Client: My target is an HTH dtxR-type domain-containing protein from the Cyanobacteriota/Melainabacteria group: MTNKPTSQQENYLEVISLLEKKHGHAHIKEIAKQRGIRMPSVSEALSKLKDLKFVTYEPYGTVTLTRRGRTIANKVLQRHLVLAEFLHRILGVSKKIAEDDACKIEHLINAETFTKLVTFVDSYKK

My starting design is a 63-residue minibinder: NDAFSRYLRKMRRNNAKLDRGLEAVRRSRSRSGAEIEAAIDRVLDEWIKEMDEIFKELFKAQD

This is the structural model for those sequences.
């Protein structure tokens, strides 16, 4: 029960990571646009993430992930990619629904379940 | 499909390396909490760097 972020906080970290990969930086305005919410709400969420040591503020309204934030974001992204692949390719769920469901499940799945899922997806390829 | 298979293999290998690195830190008797934290940080930095490369390869192959 130590410093585990909420699902919503994980989503913020994932979005920041993807914006960094896409643009080389993550601006507060871009986060707000991506989430479809107002900037004051984003600022409040980022302040909490900063207090938890998951992000830092940089000049010109840029947000940067700390090492701990990047660790969480990378783990969430791994879960997303494997879940979406399983749902779409193996179960035959449409791509849009598979992505939507992966986004919901990725924050909740336990490590044991995910590890076994990875093994199954890897062996099923044939 | 081949790209995702390569992603899975590399992801699994990198995750196993992270687990082994963290376990090695746990077994070593560092003299201070700061030394332990620094060792963990190095293991995480290596994992993050390699994970970023693996993601980049997957994204490139899917475009």
């Amino acid at each position: 029960m130590t410093n585990k972020p909420t699902s919503q906080q994980e989503n913020y970290l994932e979005v920041i990571s993807l914006l960094e990969k896409k643009h080389g930086h993550a601006h507060i305005k871009e986060i707000a646009k991506q989430r479809g919410i107002r900037m004051p709400s984003v600022s409040e969420a980022l302040s909490k993430l900063k207090d938890l040591k998951f992000v830092t503020y940089e000049p010109y309204g840029t947000v940067t992930l700390t090492r701990r934030g990047r660790t969480i974001a990378n783990k969430v992204l791994q879960r997303h990619l494997v879940l979406a692949e399983f749902l779409h390719r193996i179960l035959g769920v449409s791509k849009k629904i598979a992505e939507d469901d992966a986004c919901k499940i990725e924050h909740l799945i336990n490590a044991e379940t995910f590890t076994k899922l990875v093994t199954f997806v890897d062996s099923y390829k044939k | 499909n081949d790209a995702f298979s390569r992603y899975l293999r590399k992801m699994r290998r990198n995750n196993a390396k992270l687990d082994r690195g963290l376990e090695a830190v746990r077994r070593s008797r560092s003299r201070s909490g700061a030394e332990i934290e620094a060792a963990i940080d190095r293991v995480l930095d290596e994992w993050i760097k390699e994970m970023d490369e693996i993601f980049k390869e997957l994204f490139k192959a899917q475009d």

Where do they meet?

Consultant: The binder lays two helices against a mostly helical site. Helix 1 covers a hydrophobic patch formed by target Leu81, Val82, Val118 and Val121, bordered by Gln78 and Asp122. Helix 2 runs from target Arg67 past Thr71 and Asn74 to Leu81. Every structure and binding effect we discuss is computed rather than measured.

Client: What does Ile48Thr do? That helix 2 isoleucine rests against target Arg67 and Arg70.

Consultant: It is predicted to be neutral, so the starting design remains the current lead. Thr48 touches target Arg70 and hydrogen-bonds to Thr71, with a backbone hydrogen bond to Asn74. These may offset the contacts that binder Leu44 and Met51 lose.

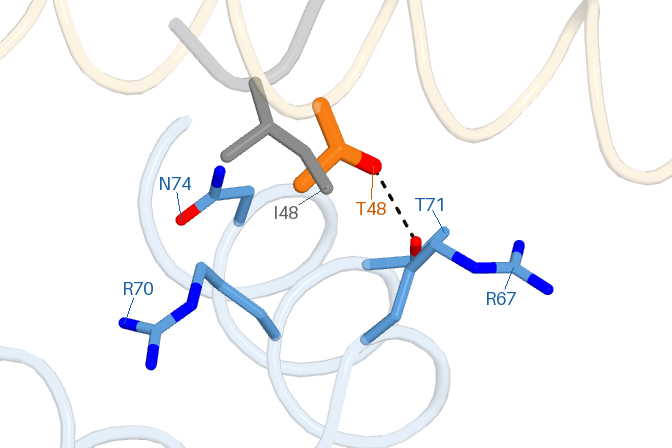
Ile48Thr, with the old side chain gray, the new one orange, and target Arg67, Arg70, Thr71 and Asn74 blue. These views use one predicted model apiece and draw its polar contacts as dashes; a bond that most other predictions lack is treated as absent in the text.

Client: How about Tyr7Ile + Ile48Lys, which also replaces a helix 1 contact with target Leu81?

Consultant: That mutant is expected to be a far weaker binder. It cannot be placed reliably on the target, so there are no contacts to interpret. Lysine near the target's arginines could be repelled, but this pair cannot assign blame.

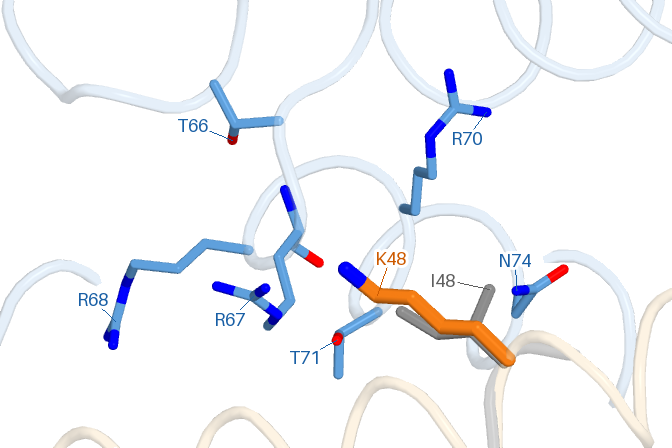
Ile48Lys, overlaid on the earlier design's pose, near target Arg67, Arg68 and Arg70.

Client: In helix 1, Arg12 touches target Val118, hydrogen-bonds to Thr119 and forms a salt bridge with Asp122. What about Arg12Lys?

Consultant: No real change is predicted, and the current lead stays. Lysine loses the hydrogen bond but keeps the packing and the salt bridge, suggesting that the bond to target Thr119 is dispensable.

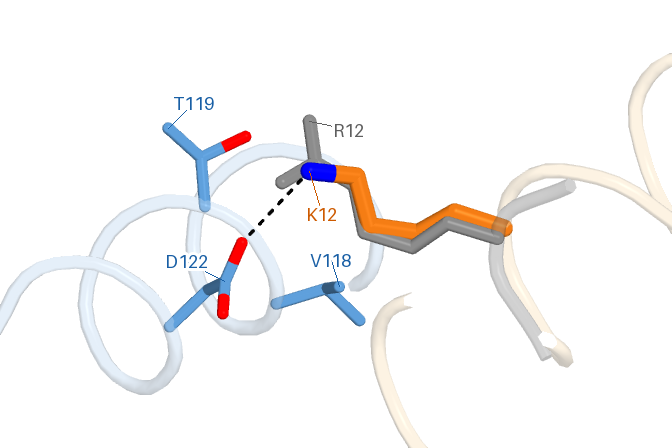
Arg12Lys beside target Val118, Thr119 and Asp122.

Client: And Tyr7Leu, at the tyrosine lying against target Leu81?

Consultant: The predicted effect is negative. Leu7 has no lasting target contact, and binder Phe4 and Met11 lose target Val82 and Val118, respectively, although other contacts appear. Leucine is hydrophobic but probably lacks the ring's reach.

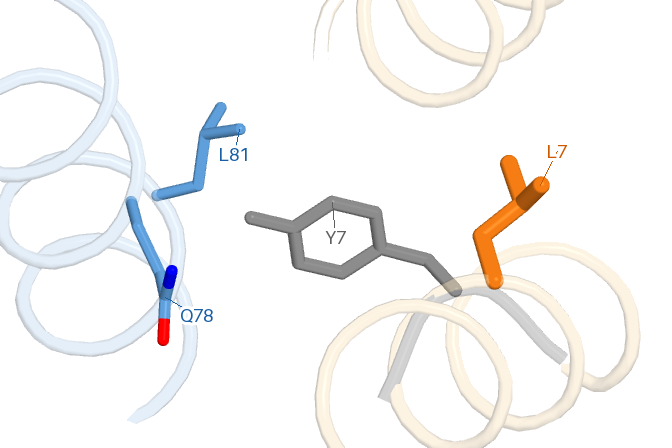
Tyr7Leu with target Gln78 and Leu81.

Client: Binder Leu8 sits against target Val121 and Asp122, while binder Asp41 forms a salt bridge with target Arg67. What happens with Leu8Ala + Asp41Tyr?

Consultant: A large predicted loss, with no trustworthy bound arrangement. Alanine removes hydrophobic bulk from helix 1 and tyrosine removes a complementary charge from helix 2. Either or both could be responsible.

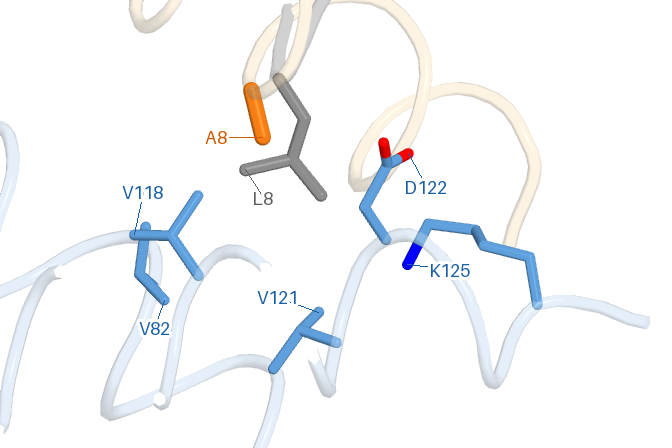
Leu8Ala, overlaid on the earlier design's pose, near target Val118, Val121 and Asp122.

Client: The binder's Leu18, in helix 1, only grazes target Lys75. How does Leu18Val fare?

Consultant: It is predicted to be deleterious. Valine makes no persistent target contact, while binder Leu8 gains target Val118. The contacts hardly explain the result, though valine's branching near the backbone generally suits helices less well.

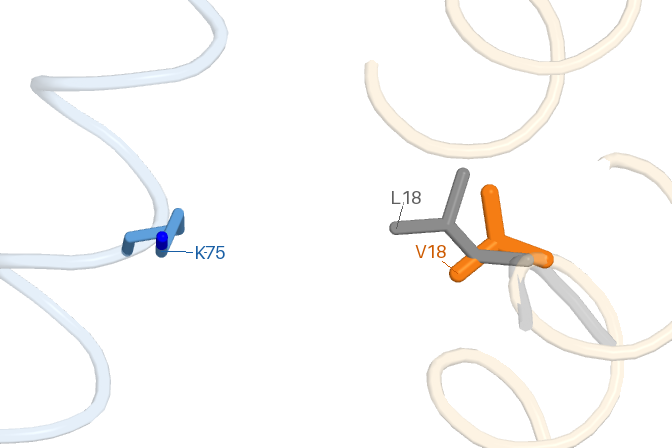
Leu18Val near target Lys75.

Client: What about Asn1Trp? That residue, in the binder's opening loop, brushes target Glu85 and Arg89.

Consultant: The predicted effect is negligible, and it is not carried forward. Tryptophan settles against both residues, and binder Phe59 gains target Leu18 and Leu81. Extra contact at a chain end may be worth little because ends tend to be mobile.

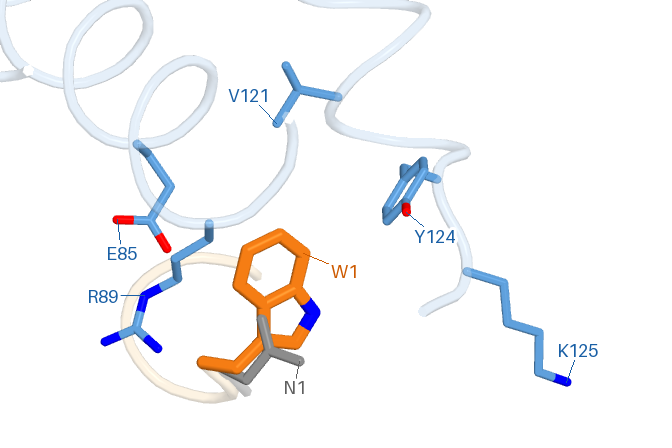
Asn1Trp with target Glu85 and Arg89.

Client: Binder Asn15 hydrogen-bonds to target Gln78 from helix 1, and binder Leu44 leans on target Arg67 from helix 2. What does Asn15Trp + Leu44Ala give?

Consultant: The predicted effect is strongly negative. Trp15 still bonds to target Gln78 and adds Lys75, but Ala44 scarcely reaches Arg67, and binder Trp47 loses target Lys75. Crowding by the new ring or lost leucine packing could explain it.

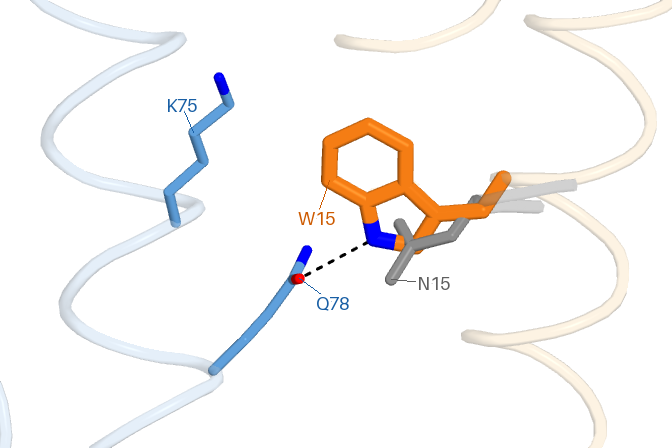
Asn15Trp beside target Lys75 and Gln78.

Client: Phe4, early in helix 1, nestles against target Leu81, Val82 and Glu85. What about Phe4Tyr?

Consultant: This mutant is expected to be a much weaker binder. Tyr4 keeps only target Glu85, binder Tyr7 loses target Leu81, and binder Leu8 shifts from target Val121 and Asp122 to Leu81, Val82 and Glu85. The hydrophobic patch probably accommodates the added hydroxyl poorly, displacing the helix.

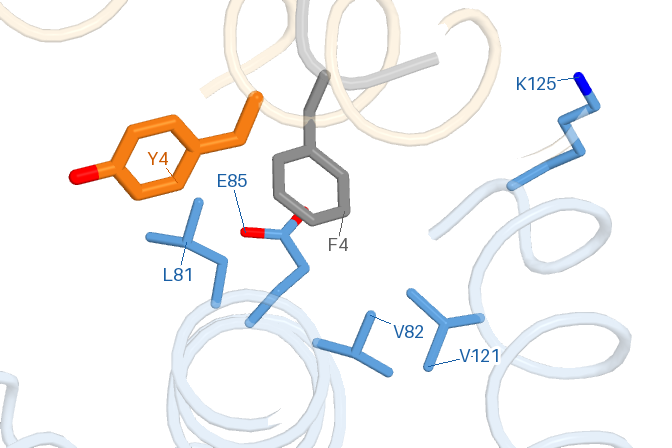
Phe4Tyr among target Leu81, Val82, Glu85 and Val121.

Client: Further along that helix, Met11 touches target Gln78, Val82 and Val118. How does Met11Tyr compare?

Consultant: It brings a predicted loss. Tyrosine retains target Gln78 and Val118 but gives up Val82. A flexible methionine may fit between the valines in a way a rigid ring cannot.

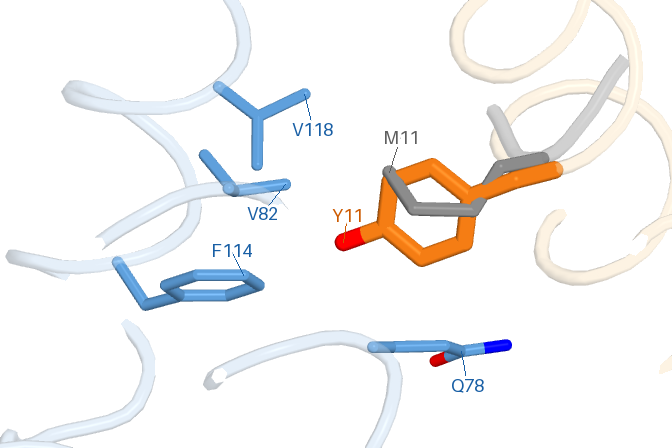
Met11Tyr with target Gln78, Val82, Phe114 and Val118.

Client: What does Tyr7Ile do alone, at the contact with target Leu81?

Consultant: It is predicted to be deleterious. Like leucine, isoleucine fails to hold the target, and binder Phe4 and Met11 lose the same valine contacts, again suggesting insufficient reach. The predicted loss is larger for Tyr7Ile + Ile48Lys, so the lysine probably adds harm there.

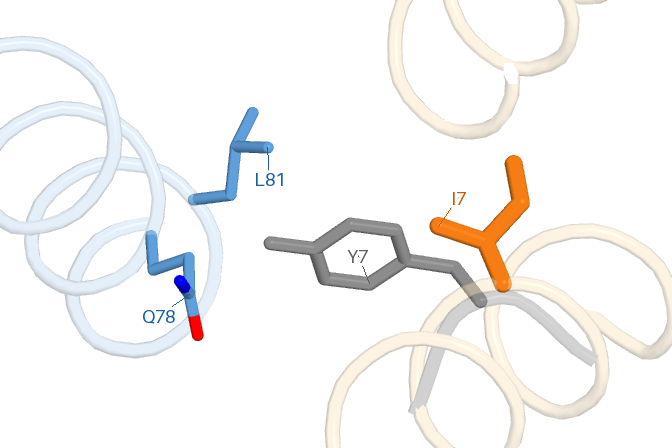
Tyr7Ile near target Gln78 and Leu81.

Client: Consider Ser5Arg + Phe55Asn. In helix 1, Ser5 skims target Lys125; in helix 2, Phe55 lies against target Lys21, Leu77 and Leu81.

Consultant: That mutant is expected to be a stronger binder and becomes the current lead, carrying both mutations forward. Arg5 hydrogen-bonds to the backbone of target Asp122 and Tyr124. Asn55 makes only glancing contact, and binder Asp52 loses its salt bridge to target Lys21, but binder Phe59 gains target Leu81 and binder Leu44 gains target Arg68. Arginine plausibly suits the exposed backbone where the target's helix ends, although neither mutation is assessed alone.

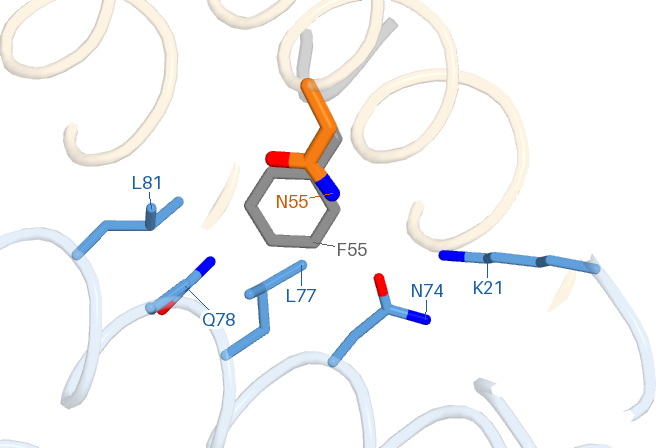
Phe55Asn with target Lys21, Asn74, Leu77 and Leu81.

Client: On that lead, what about Leu58Ser? This leucine, late in helix 2, touches target Leu81.

Consultant: The predicted effect is negative. Serine has no stable contact with the target. A small polar side chain probably covers this hydrophobic spot less well.

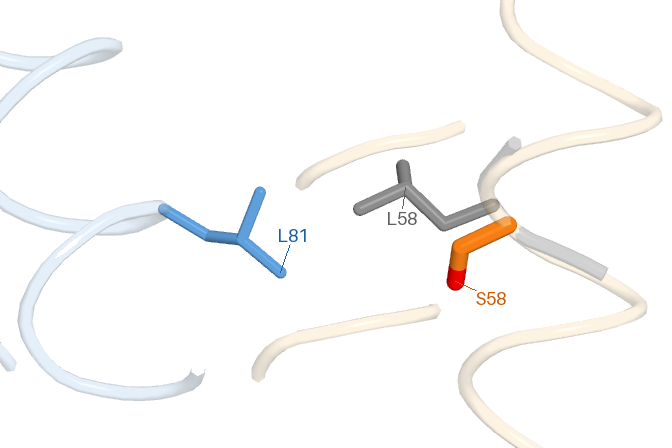
Leu58Ser beside target Leu81.

Client: And Asn15Lys + Leu44Ile? Binder Asn15 bonds to target Gln78, and binder Leu44 now touches target Arg67, Arg68 and Thr71.

Consultant: A large loss is predicted. Lys15 holds no target residue, and Ile44 keeps only target Arg67. Both the missing hydrogen bond and the reduced packing could matter. These positions change together in both of their mutants, so their contributions remain entangled.

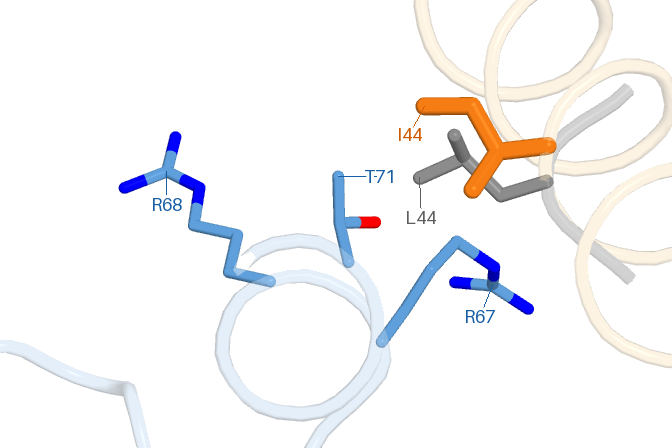
Leu44Ile with target Arg67, Arg68 and Thr71.

Client: What about Asp41Tyr + Ile48Ser? The aspartate pairs with target Arg67, and the isoleucine touches target Arg67 and Arg70.

Consultant: Expect a weaker binder. Tyr41 lies against target Arg68, Ser48 hydrogen-bonds to target Asn74, and binder Asp52 regains target Lys21. These contacts apparently fail to repay the lost Arg67 salt bridge and packing, though I cannot say which mutation costs more.

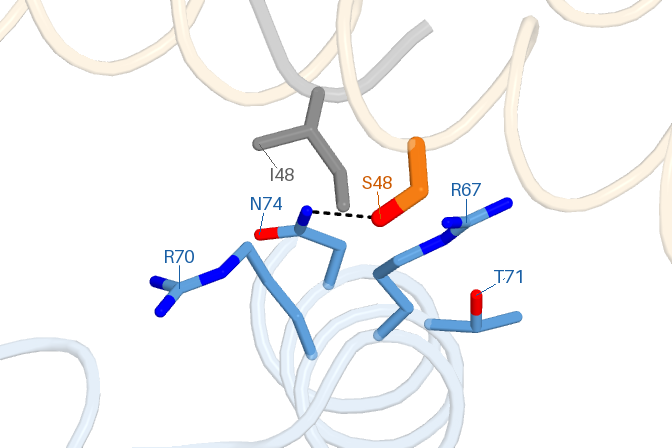
Ile48Ser among target Arg67, Arg70, Thr71 and Asn74.

Client: How does Phe4Tyr + Asn55Trp fare? In the current lead, Phe4 touches target Leu81, Val82, Glu85 and Val121, while Asn55 just brushes target Asn74, Leu77 and Leu81.

Consultant: It is predicted to be strongly deleterious. Trp55 spreads across target Lys21, Leu77, Gln78 and Leu81 and hydrogen-bonds to Asn74. However, Tyr4 again loses target Val82, and binder Phe59 loses target Leu81. Phe4Tyr is the likelier cause given its effect alone, which leaves the tryptophan's own value uncertain.

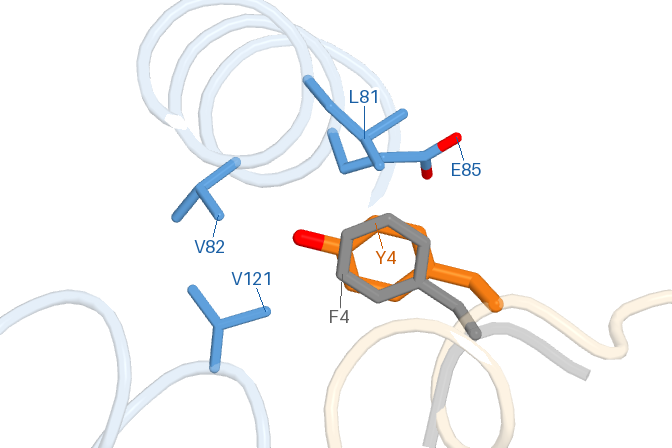
Phe4Tyr beside target Leu81, Val82, Glu85 and Val121.

Client: Asp45 in helix 2 rests on target Arg67 and forms a salt bridge with it. What does Asp45Glu do?

Consultant: It is predicted to be neutral, so the current lead keeps aspartate. Glutamate preserves both interactions, although binder Asp41 loses its packing against that arginine. Charge seems to matter more than length here.

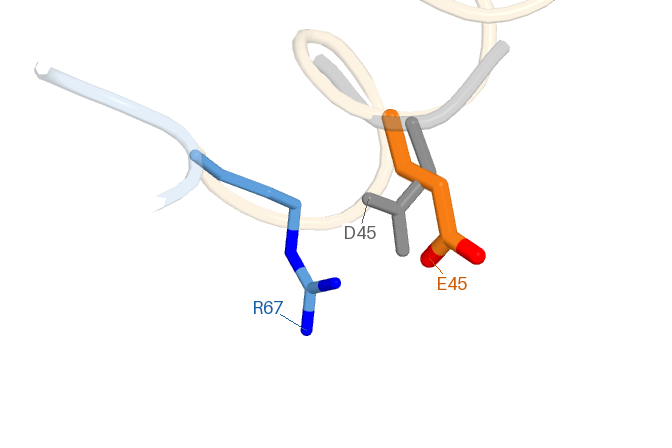
Asp45Glu with target Arg67.

Client: And Trp47Phe? That helix 2 tryptophan lies across target Thr71, Asn74 and Lys75.

Consultant: A predicted gain, and this mutant becomes the current lead. Phenylalanine touches the same residues, and binder Met51 now reaches target Asn74. The smaller ring may let the helix seat more comfortably, though the contacts change too little to be sure.

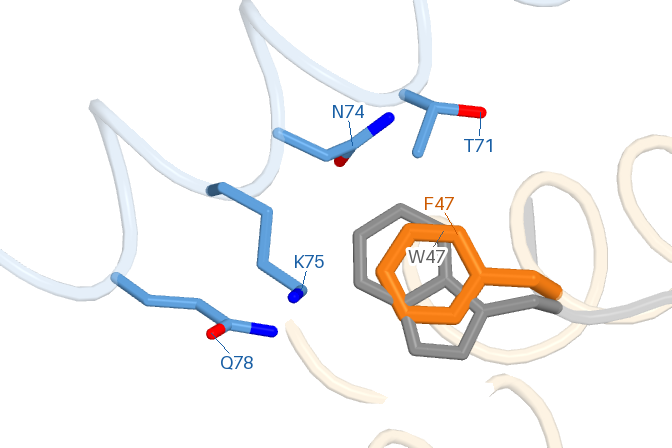
Trp47Phe against target Thr71, Asn74, Lys75 and Gln78.

Client: Which design is best overall?

Consultant: The one with Ser5Arg + Trp47Phe + Phe55Asn: NDAFRRYLRKMRRNNAKLDRGLEAVRRSRSRSGAEIEAAIDRVLDEFIKEMDEINKELFKAQD

It is expected to be a far stronger binder than the starting design, and its interface is modelled with confidence.

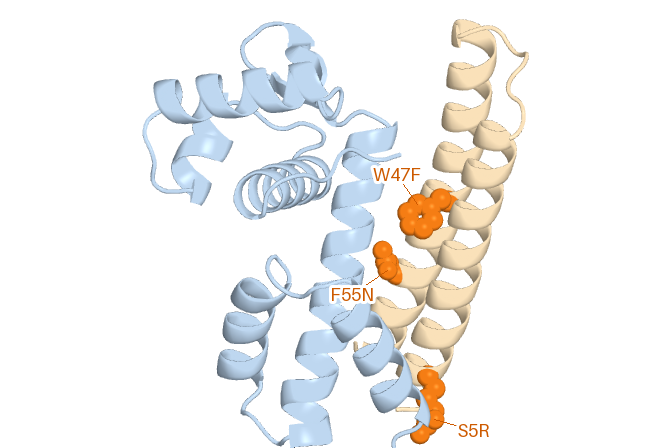
The final complex, with the target pale blue, the binder pale orange, and the side chains changed by Ser5Arg + Trp47Phe + Phe55Asn as orange spheres.

Client: So what does this target want from a binder?

Consultant: On helix 1, the predictions favor closely fitted cover for the target's hydrophobic patch: phenylalanine at 4, tyrosine at 7, flexible methionine at 11 and probably leucine at 8. At the rim, either arginine or lysine at 12 pairs with target Asp122. They also favor binder Asn15 facing target Gln78, and binder Arg5 together with Asn55, though that evidence comes from paired mutations.

On helix 2, they favor phenylalanine over tryptophan at 47 and leucine over serine at 58. Acidic residues at 41 and 45 and leucine at 44 appear to suit target Arg67 and its neighbors, while position 48 accepts isoleucine or threonine.

The predictions argue against an added hydroxyl at 4, leucine or isoleucine at 7, tyrosine at 11, valine at 18 and probably lysine at 48. They also discourage adding bulk merely to gain contacts, especially where it disturbs the fit around target Leu81 and Val82.